The target, a Bacillaceae serine aminopeptidase of the S33 family: MSISERYIQIGNEECLIHLPVKPNGYAILILGDRNHYIHNGSSFWMQHPVRKQLFDNLLNEGYTIFYSNQGGAHWGNERLSSITERLTKYVLKNEIVNEHIHIFAEGMGALIALRLMVNEFFQLRSVILFNPCIDIKAHYDDEKNNRFFYKRFIQEMTRAFEIEESEVEEMCIRLSMLIDEIPDEIPIRVFQAVYQAPYSPDSQARPLIRRLTEKQREVTATFFLPGKTLEQFSKPLISFFKAYEKDNLRK

The starting minibinder: SDVSFVRFKFEKDDNGDTIVTFTFRFNRRGRRERRVTITVYFDDDDDDRSEELLLYALDLIDDLLFDAR

The predicted pose of the binder on its target:
């Protein structure tokens, strides 16, 4: 479908807003994994065939899609969280969309989604977590089992949070404690490849689903094999978003 | 705590792969009813991997049912 795009800067980060031909009145915030970049007016999502197809399917349903540059290994740091909040406020002010937004978060983008879910001033309609890394302390513990990955992870954390190596474990503990603060009214759906996943399902999705089941009104978990690509889930993604879209045009 | 099995559903996705869905209700006196849905997307051309996927999902379901006791 033909779409229009708004290219803006928030702080020093490039941001994109994709506008559908026939808006349905809802917006989706995209939160990316490692190096889901914006560069030269294009993005990982516009250049990756599978993700482009998902975007096209969402735009055809009338969703406004927006995101900031997800370059590097952000690990859900406060800088990216702040840019995300400012971008969201910009979109709600300048586009005709419901103030309760949907989130689609992939990988470490789930760490930003977590910060937004526990933020009292953010109004979320529904959250999809795709192969998430949401428990960063569990990830820290996983990485200790491989010297190369552990060293890389520590360096990335010190850079992302501007802290010393000796402070990384405590930071991870504090951030993972936020999981217990997720409001029980937010609908959450988890999609997880059970093999060849970038983050361990046994450390991330499975414990998360168990914790959510104890408090959320509804939890949906979807498991699949690695050969299944993201755009093949367009129908269940859209169906999930649509299930929580009522009375939103009242204002 | 009461746990009831609500639905077991088979369907096909657009690629012809089997989708199996399990739905449970957790109902506890004095608390809101909670619903859990577990969906598994099979690869019909890879029986061994699909069996492992199903066993993974069933093991998770068993954990959830045990915790609800």
């Amino acid at each position: 479908m033909s779409i229009s795009e708004r290219y803006i800067q928030i702080g020093n980060e490039e941001c994109l807003i994709h506008l559908p031909v026939k808006p349905n009145g809802y917006a989706i915030l995209i939160l990316g994994d490692r190096n889901h970049y914006i560069h030269n007016g294009s993005s990982f999502w516009m250049q990756h065939p599978v993700r482009k197809q998902l975007f096209d399917n969402l735009l055809n349903e009338g969703y406004t899609i927006f995101y900031s540059n997800q370059g590097g290994a952000h690990w859900g740091n406060e800088r990216l969280s702040s840019i995300t909040e400012r971008l969201t406020k910009y979109v709600l002010k300048n586009e005709i969309v419901n103030e309760h937004i949907h989130i689609f978060a992939e990988g470490m983008g789930a760490l930003i989604a977590l910060r937004l879910m526990v933020n009292e001033f953010f109004q979320l309609r529904s959250v999809i977590l795709f192969n998430p890394c949401i428990d960063i302390k569990a990830h820290y513990d996983d990485e200790k089992n491989n010297r190369f990955f552990y060293k890389r992870f520590i360096q990335e954390m010190t850079r992302a949070f501007e802290i010393e190596e000796s402070e990384v474990e405590e930071m991870c503990i504090r951030l993972s404690m936020l999981i217990d603060e997720i409001p029980d009214e937010i609908p959450i759906r988890v999609f997880q490849a059970v093999y060849q996943a970038p983050y361990s399902p046994d450390s991330q999705a499975r414990p998360l689903i168990r914790r959510l089941t104890e408090k959320q009104r509804e939890v949906t978990a979807t498991f699949f094999l690695p050969g299944k690509t993201l755009e093949q889930f367009s129908k269940p993604l859209i169906s999930f978003f649509k299930a929580y879209e009522k009375d939103n045009l009242r204002k | 705590s009461d746990v009831s099995f609500v639905r077991f559903k088979f369907e096909k996705d657009d690629n012809g792969d089997t989708i199996v869905t399990f739905t449970f209700r957790f109902n506890r006196r004095g608390r809101r009813e909670r619903r859990v849905t577990i969906t598994v997307y099979f690869d019909d051309d890879d029986d061994d991997r699909s069996e492992e996927l199903l066993l993974y999902a069933l093991d998770l379901i068993d954990d959830l049912l045990f915790d609800a006791r």

The binder's third strand pairs with the target's strand around Val219 to Phe223. Its helix lies over target Val194, Phe223 and Leu225 and reaches Arg206 and Arg210. Below, residues numbered above 180 are the target's and the rest are the binder's.

All structures and binding outcomes here are computed predictions, not assay results. Each variant is compared with the template, the best design so far, and its mutations carry forward only if it becomes the template.

## Variant 1

The mutations are asparagine 15 to glutamine, arginine 28 to glutamine and alanine 57 to valine. Only Asn15 has a steady contact, a hydrogen bond to Gln232. Relative to the starting design, this variant is predicted to bind better and becomes the template. Gln15 only grazes the target, but Val57 reaches Phe223, so added hydrophobic packing may explain the gain.

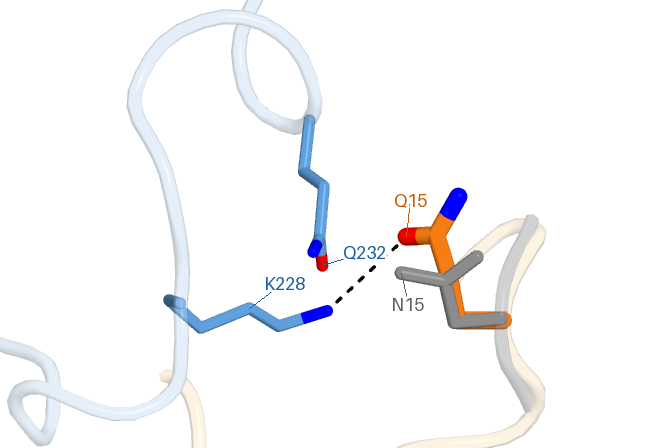
Asparagine 15 to glutamine near Lys228 and Gln232, with the old side chain gray, the new one orange and target residues blue. Each close-up shows one of several predicted models, with close polar atoms joined by dashes; some don't hold up in repeat predictions, and the text doesn't count them.

## Variant 2

This variant changes aspartate 14 to tryptophan, arginine 35 to tyrosine and aspartate 63 to tyrosine. The aspartates form salt bridges with Lys235 and Arg206 respectively, and Arg35 pairs through its backbone. The predicted effect is weaker binding. Trp14 loses contact, Tyr35 keeps its pairing with Val219, and Tyr63 rests against Arg206 and Arg210. The missing salt bridges are a plausible cause.

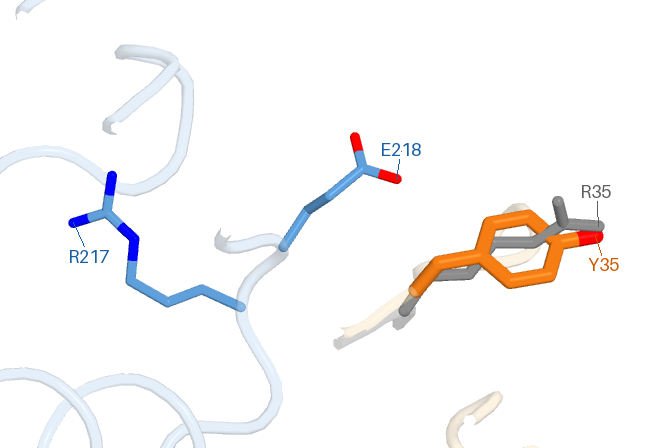
Arginine 35 to tyrosine, with Arg217 and Glu218.

## Variant 3

The mutations are tyrosine 41 to lysine, aspartate 43 to leucine and leucine 64 to lysine. Tyr41 lies on Thr222, Phe224 and Phe233, Asp43 brushes Leu225, and Leu64 meets Arg210 and Thr213. Were the binder to take these on, a large loss of binding would be expected. No reliable pose emerges. Both lysines bring positive charge to packing sites near basic target residues, which may repel them.

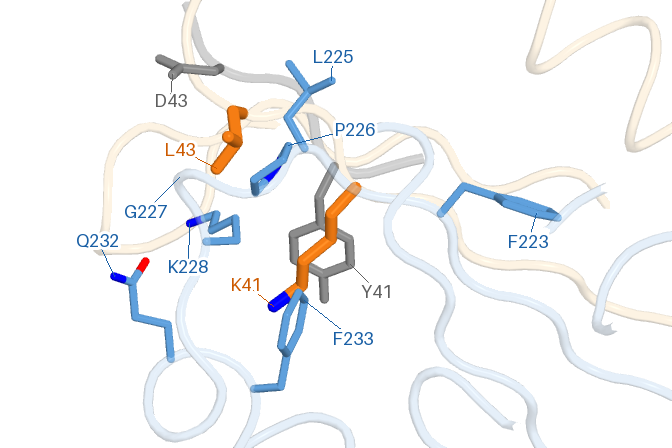
Tyrosine 41 to lysine and aspartate 43 to leucine, laid onto the earlier pose near Phe223, Leu225, Lys228 and Phe233.

## Variant 4

Here the changes are arginine 32 to tyrosine, threonine 37 to isoleucine and leucine 64 to tryptophan. Arg32 touches Arg217, Thr37 touches Thr220, and Leu64 touches Arg210 and Thr213. Introduced into the template, they produce a predicted loss in binding. Tyr32 loses contact and Ile37 behaves like threonine. Trp64 reaches Arg206, Ile209 and Phe223 but leaves Thr213, so its bulk may disturb the fit.

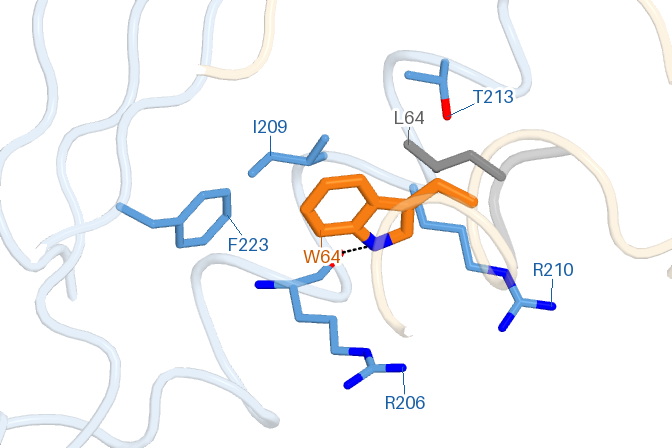
Leucine 64 to tryptophan among Arg206, Ile209, Arg210, Thr213 and Phe223.

## Variant 5

This variant combines aspartate 14 to tyrosine, valine 40 to tyrosine and leucine 53 to isoleucine. Asp14 pairs with Lys235, Val40 grazes Phe223, and Leu53 sits among Val194, Phe223, Phe224 and Leu225. Predicted binding afterwards is much reduced. Ile53 keeps those neighbours and Tyr40 presses on Phe223. Salt bridges to Lys235 and, from Asp13, to Lys228 disappear, which may contribute alongside crowding.

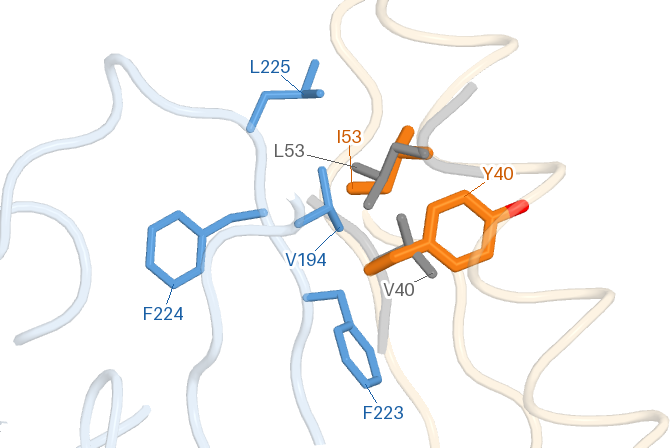
Leucine 53 to isoleucine and valine 40 to tyrosine, with Val194, Phe223, Phe224 and Leu225.

## Variant 6

The mutations are glutamate 33 to aspartate, arginine 35 to lysine, threonine 39 to glutamine and phenylalanine 42 to methionine. Arg35 and Thr39 pair with the target strand, Thr39 also touching Thr222. Glu33 skims Arg217, and Phe42 has no steady contact. The computed outcome is a gain in binding, making this the template. Lys35 touches Glu218, and the longer Gln39 hydrogen-bonds to Arg189 and Thr222, plausibly reinforcing the strand pairing.

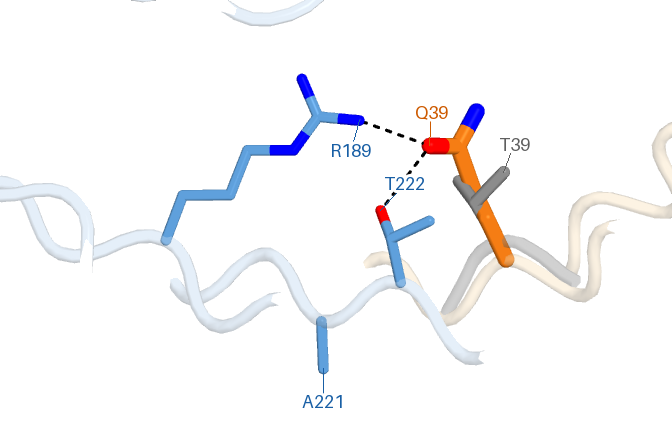
Threonine 39 to glutamine, with Arg189, Ala221 and Thr222.

## Variant 7

The helix receives tyrosine 56 to aspartate, leucine 60 to tryptophan and aspartate 63 to glutamate. Tyr56 covers Val194 and Phe223 and hydrogen-bonds to Asp202. Leu60 contacts Arg206 and Phe223, and Asp63 pairs with Arg206. Relative to the template, the variant is predicted to bind worse. Asp56 now pairs with Arg206 and Glu63 with Arg210, while Trp60 adds Ile209. These contacts apparently cannot replace the tyrosine's.

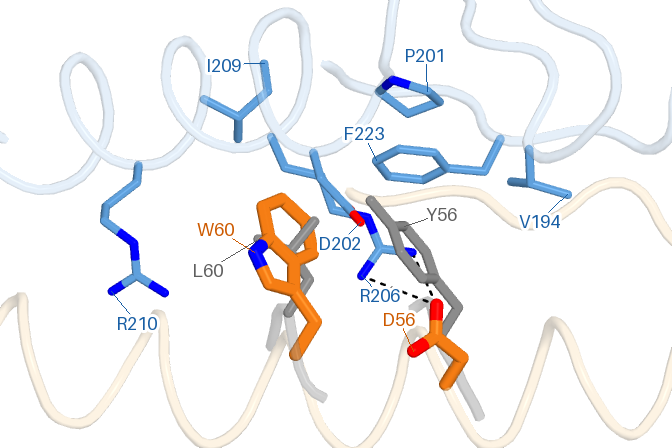
Leucine 60 to tryptophan and tyrosine 56 to aspartate, with Val194, Asp202, Arg206, Ile209 and Phe223.

## Variant 8

The mutations are arginine 32 to tyrosine, valine 40 to alanine and arginine 49 to tyrosine. Arg32 contacts Asp184 and Arg217, Val40 grazes Phe223, and Arg49 lies on Tyr195 and Leu225. The expected effect is that binding gets neither stronger nor weaker. Tyr32 hydrogen-bonds to Arg217, and the other positions keep their neighbours, suggesting that position 49 supplies packing more than charge.

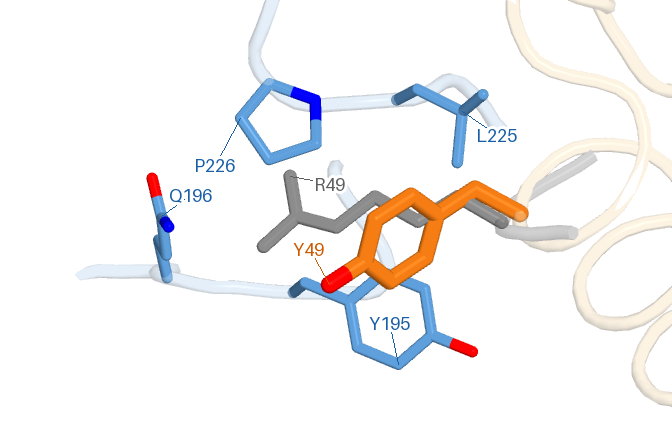
Arginine 49 to tyrosine, with Tyr195 and Leu225.

## Variant 9

This variant has arginine 32 to histidine, glutamine 39 to glutamate and serine 50 to threonine. Arg32 contacts Asp184 and Arg217, Gln39 bonds to Arg189 and Thr222, and Ser50 brushes Leu225. Were the binder to adopt these, predicted binding would hardly change. His32 loses contact, so Arg32 seems dispensable. Glu39 keeps glutamine's partners, now forming a salt bridge with Arg189.

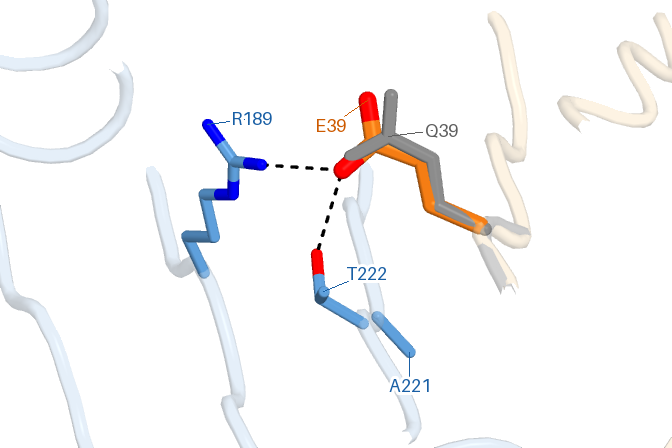
Glutamine 39 to glutamate, with Arg189, Ala221 and Thr222.

## Variant 10

The changes are lysine 35 to methionine, leucine 60 to tyrosine, aspartate 63 to tryptophan and leucine 64 to aspartate. Lys35 touches Glu218, and the helix residues cover Arg206, Arg210, Thr213 and Phe223. In the template, these produce a large predicted loss in binding. Asp64 takes over the Arg206 salt bridge, Trp63 finds no partner, and Tyr60 adds Ile209. Leu53 leaves Phe223, suggesting that the helix sits less well.

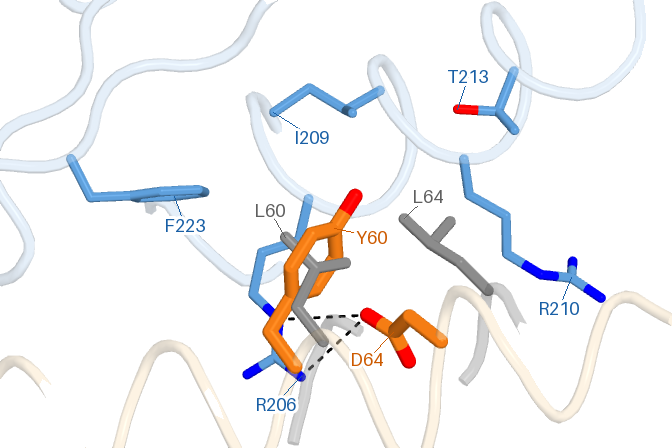
Leucine 60 to tyrosine and leucine 64 to aspartate, with Arg206, Ile209, Arg210, Thr213 and Phe223.

## Variant 11

The mutations are aspartate 13 to glutamate, aspartate 33 to glutamine, arginine 34 to aspartate and leucine 53 to tyrosine. Asp13 pairs with Lys228, Asp33 skims Arg217, Arg34 runs along Thr213 to Arg217, and Leu53 occupies the hydrophobic patch by Phe223. Modelled binding afterwards is sharply reduced, with no dependable pose. Tyrosine may be too large for the leucine's place, though no mutation is isolated.

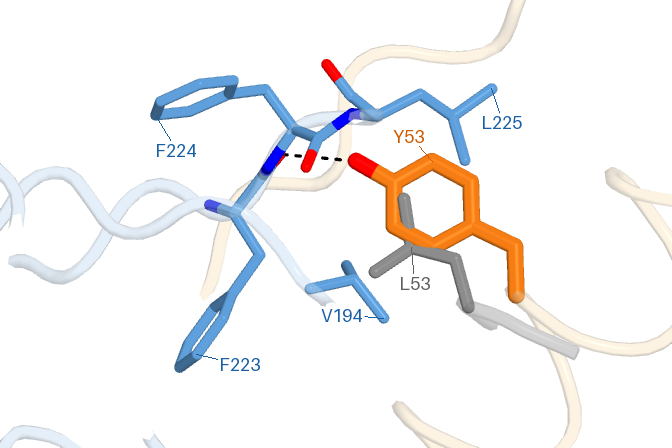
Leucine 53 to tyrosine, with Val194, Phe223, Phe224 and Leu225.

## Variant 12

This variant combines isoleucine 38 to asparagine, glutamine 39 to lysine, aspartate 59 to glutamate and leucine 64 to threonine. The old residues touch, respectively, Phe223, Arg189 and Thr222, Arg206, and Arg210 and Thr213. The predicted outcome is a large loss of binding, and the binder's placement is uncertain. Asn38 and Thr64 reduce hydrophobic surface, while Lys39 could repel Arg189.

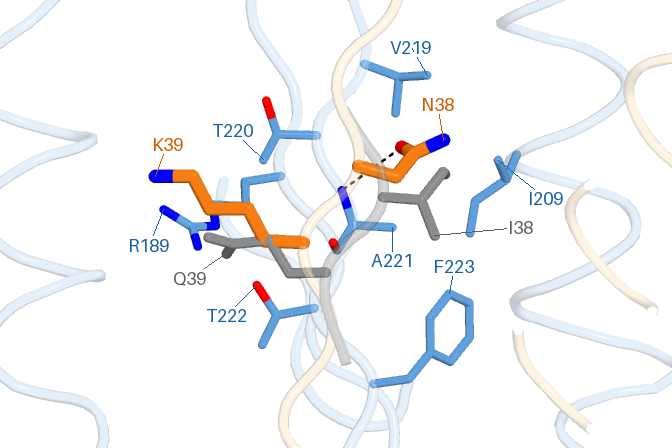
Glutamine 39 to lysine and isoleucine 38 to asparagine, with Arg189, Thr222 and Phe223.

## Variant 13

The mutations are phenylalanine 26 to tyrosine, aspartate 33 to proline and serine 50 to glycine. Phe26 rests on Thr213, while Asp33 and Ser50 only brush Arg217 and Leu225. Relative to the template, this variant is predicted to bind far worse. Tyr26 loses Thr213, but the contacts hardly explain so large a drop. Proline may strain the loop, or glycine loosen the helix.

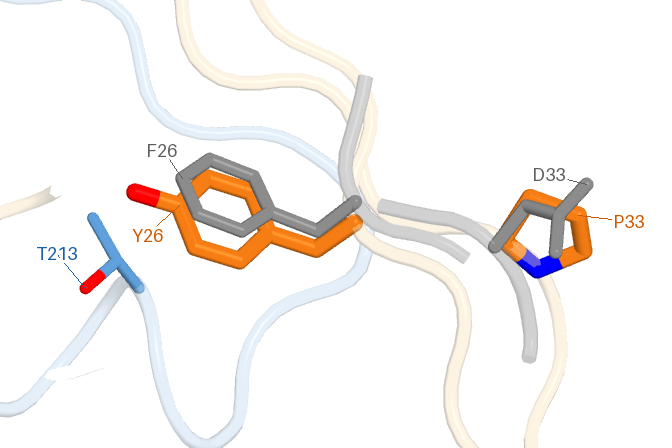
Phenylalanine 26 to tyrosine and aspartate 33 to proline, with Thr213.

## Variant 14

Here the changes are arginine 34 to serine, glutamine 39 to tryptophan and valine 40 to tryptophan. Arg34 lines Thr213 to Arg217, Gln39 bonds to Arg189 and Thr222, and Val40 grazes Phe223. The expected effect is much weaker binding. Ser34 scarcely reaches the target, Trp40 has no steady contact, and Trp39 loses the side-chain hydrogen bonds and backbone pairing with Ala221. The bulky rings may distort the strand.

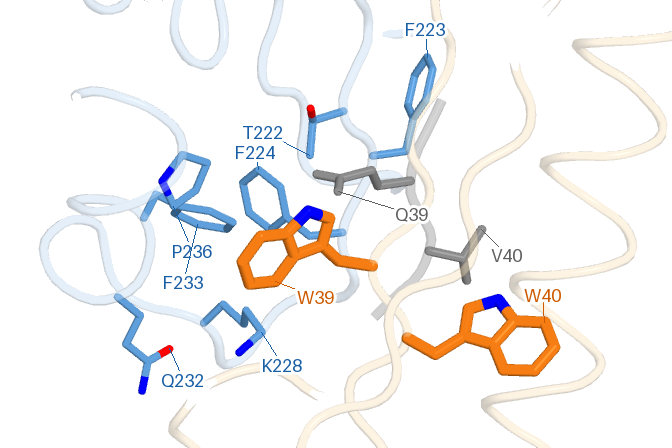
Glutamine 39 to tryptophan and valine 40 to tryptophan near Thr222, Phe223 and Phe224, with the old binder laid onto the new pose.

## Variant 15

The mutations are aspartate 33 to glutamate, arginine 34 to glutamate and lysine 35 to tyrosine. The old residues lie along Thr213 to Glu218. Were the binder to take these on, no real change in binding would be expected. Glu33 and Glu34 make little or no contact, Tyr35 keeps its pairing with Val219, and Phe26 gains Gln216 and Arg217. Arg34 thus looks replaceable, pointing to other causes in variants 11 and 14.

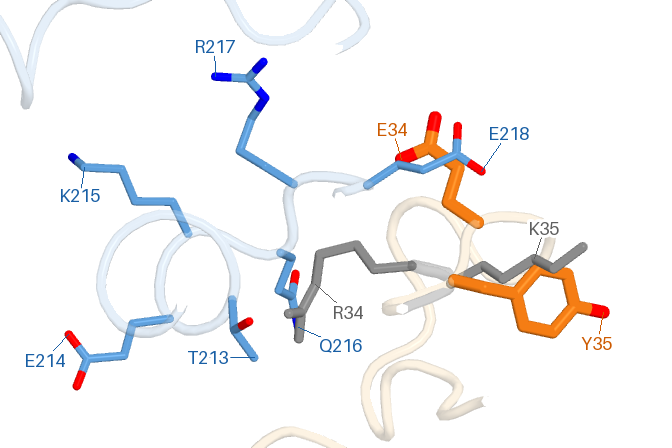
Arginine 34 to glutamate and lysine 35 to tyrosine, beside Thr213 to Glu218.

## Variant 16

This variant has aspartate 13 to glycine, tyrosine 41 to glutamate and glutamate 52 to valine. Asp13 pairs with Lys228, Tyr41 covers Thr222, Phe224, Lys228 and Phe233, and Glu52 hydrogen-bonds to Tyr195. Together they produce a large predicted loss in binding. Gly13 and Val52 lose contact. Glu41 pairs with Lys228 but leaves both phenylalanines, perhaps because charge suits that nonpolar surface poorly.

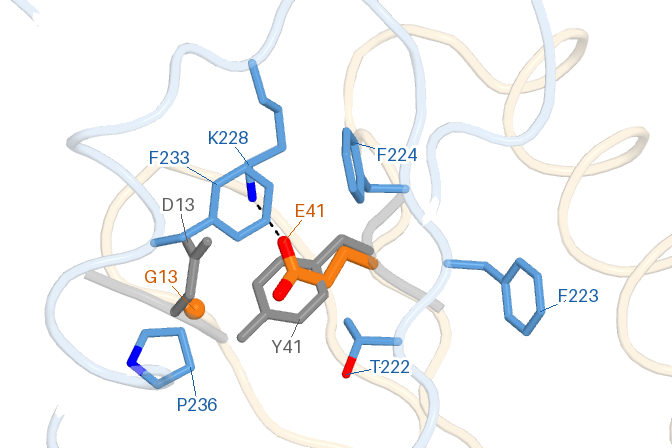
Tyrosine 41 to glutamate and aspartate 13 to glycine, with Thr222, Phe224, Lys228 and Phe233.

## Variant 17

The mutations are lysine 35 to alanine, tyrosine 41 to alanine and aspartate 47 to proline. Lys35 touches Glu218, Tyr41 covers Thr222, Phe224, Lys228 and Phe233, and Asp47 has no steady contact. Predicted binding afterwards is improved, and this becomes the template. The alanines keep backbone bonds to Val219 and Phe223, and Ala41 still touches Phe224. Phe26 gains Gln216 and Arg217, and Pro47 may steady the helix. The earlier losses involving position 41 may therefore owe more to added charge than to the missing ring.

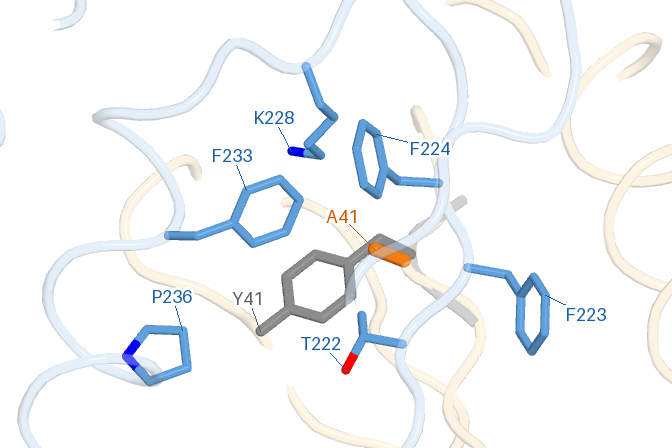
Tyrosine 41 to alanine, with Thr222, Phe223, Phe224, Lys228 and Phe233.

## Variant 18

The changes are aspartate 14 to alanine, phenylalanine 26 to tryptophan and aspartate 63 to glutamine. The aspartates pair with Lys235 and Arg206, and Phe26 contacts Thr213, Gln216 and Arg217. The computed outcome is a loss of binding. Ala14 loses contact, Trp26 leaves Arg217, and Gln63 merely rests on Arg210. As in variant 2, the lost salt bridges are a likely cause.

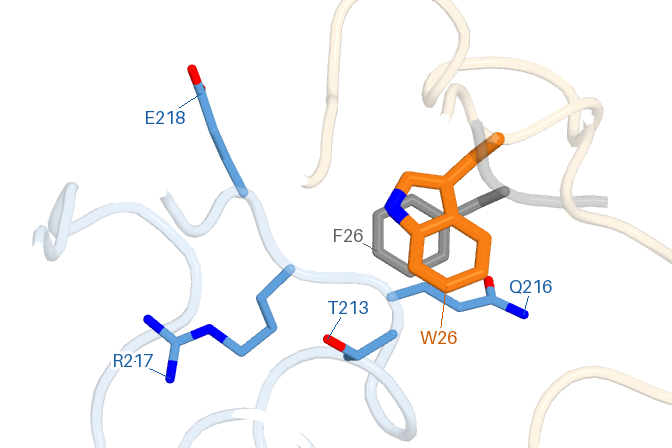
Phenylalanine 26 to tryptophan, with Thr213, Gln216, Arg217 and Glu218.

## What the target favors

The best design is variant 17, which builds on variants 1 and 6: SDVSFVRFKFEKDDQGDTIVTFTFRFNQRGRRDRAVTIQVAMDDDDPDRSEELLLYVLDLIDDLLFDAR

It is predicted to bind far better than the starting design, with a confidently modelled interface.

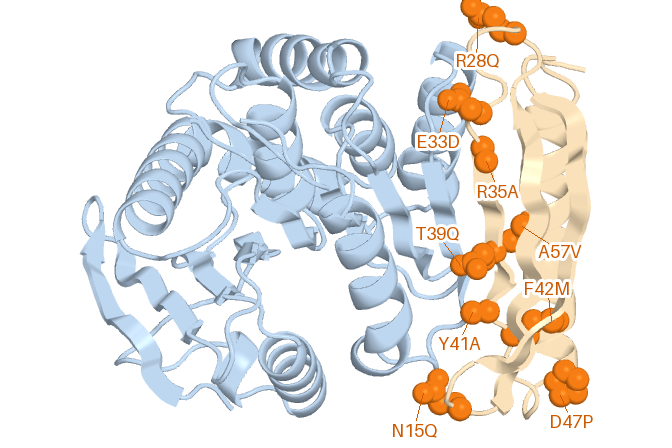
The final complex, with the target pale blue, the binder pale orange and side chains that differ from the start as orange spheres.

Mutations always come in groups, so preferences at single positions are inferences. The predictions favor an intact binder strand from positions 35 to 41, paired with target Val219 to Phe223. Alanine suffices at 35 and 41, and glutamine or glutamate at 39 reaches Arg189. Ile38, Leu53, Tyr56, Val57 and Leu60 supply hydrophobic cover around Phe223, with Phe26 and Leu64 against Thr213. Aspartates at 13, 14, 17, 59, 63 and 67 complement the target's lysines and arginines. Positions 32, 34 and 49 appear more tolerant.

The predictions disfavor charge at 41, lysine at 39, large rings at 39, 40 and 60, and replacing Phe26, Leu53, Leu64 or the aspartates at 13, 14 and 63.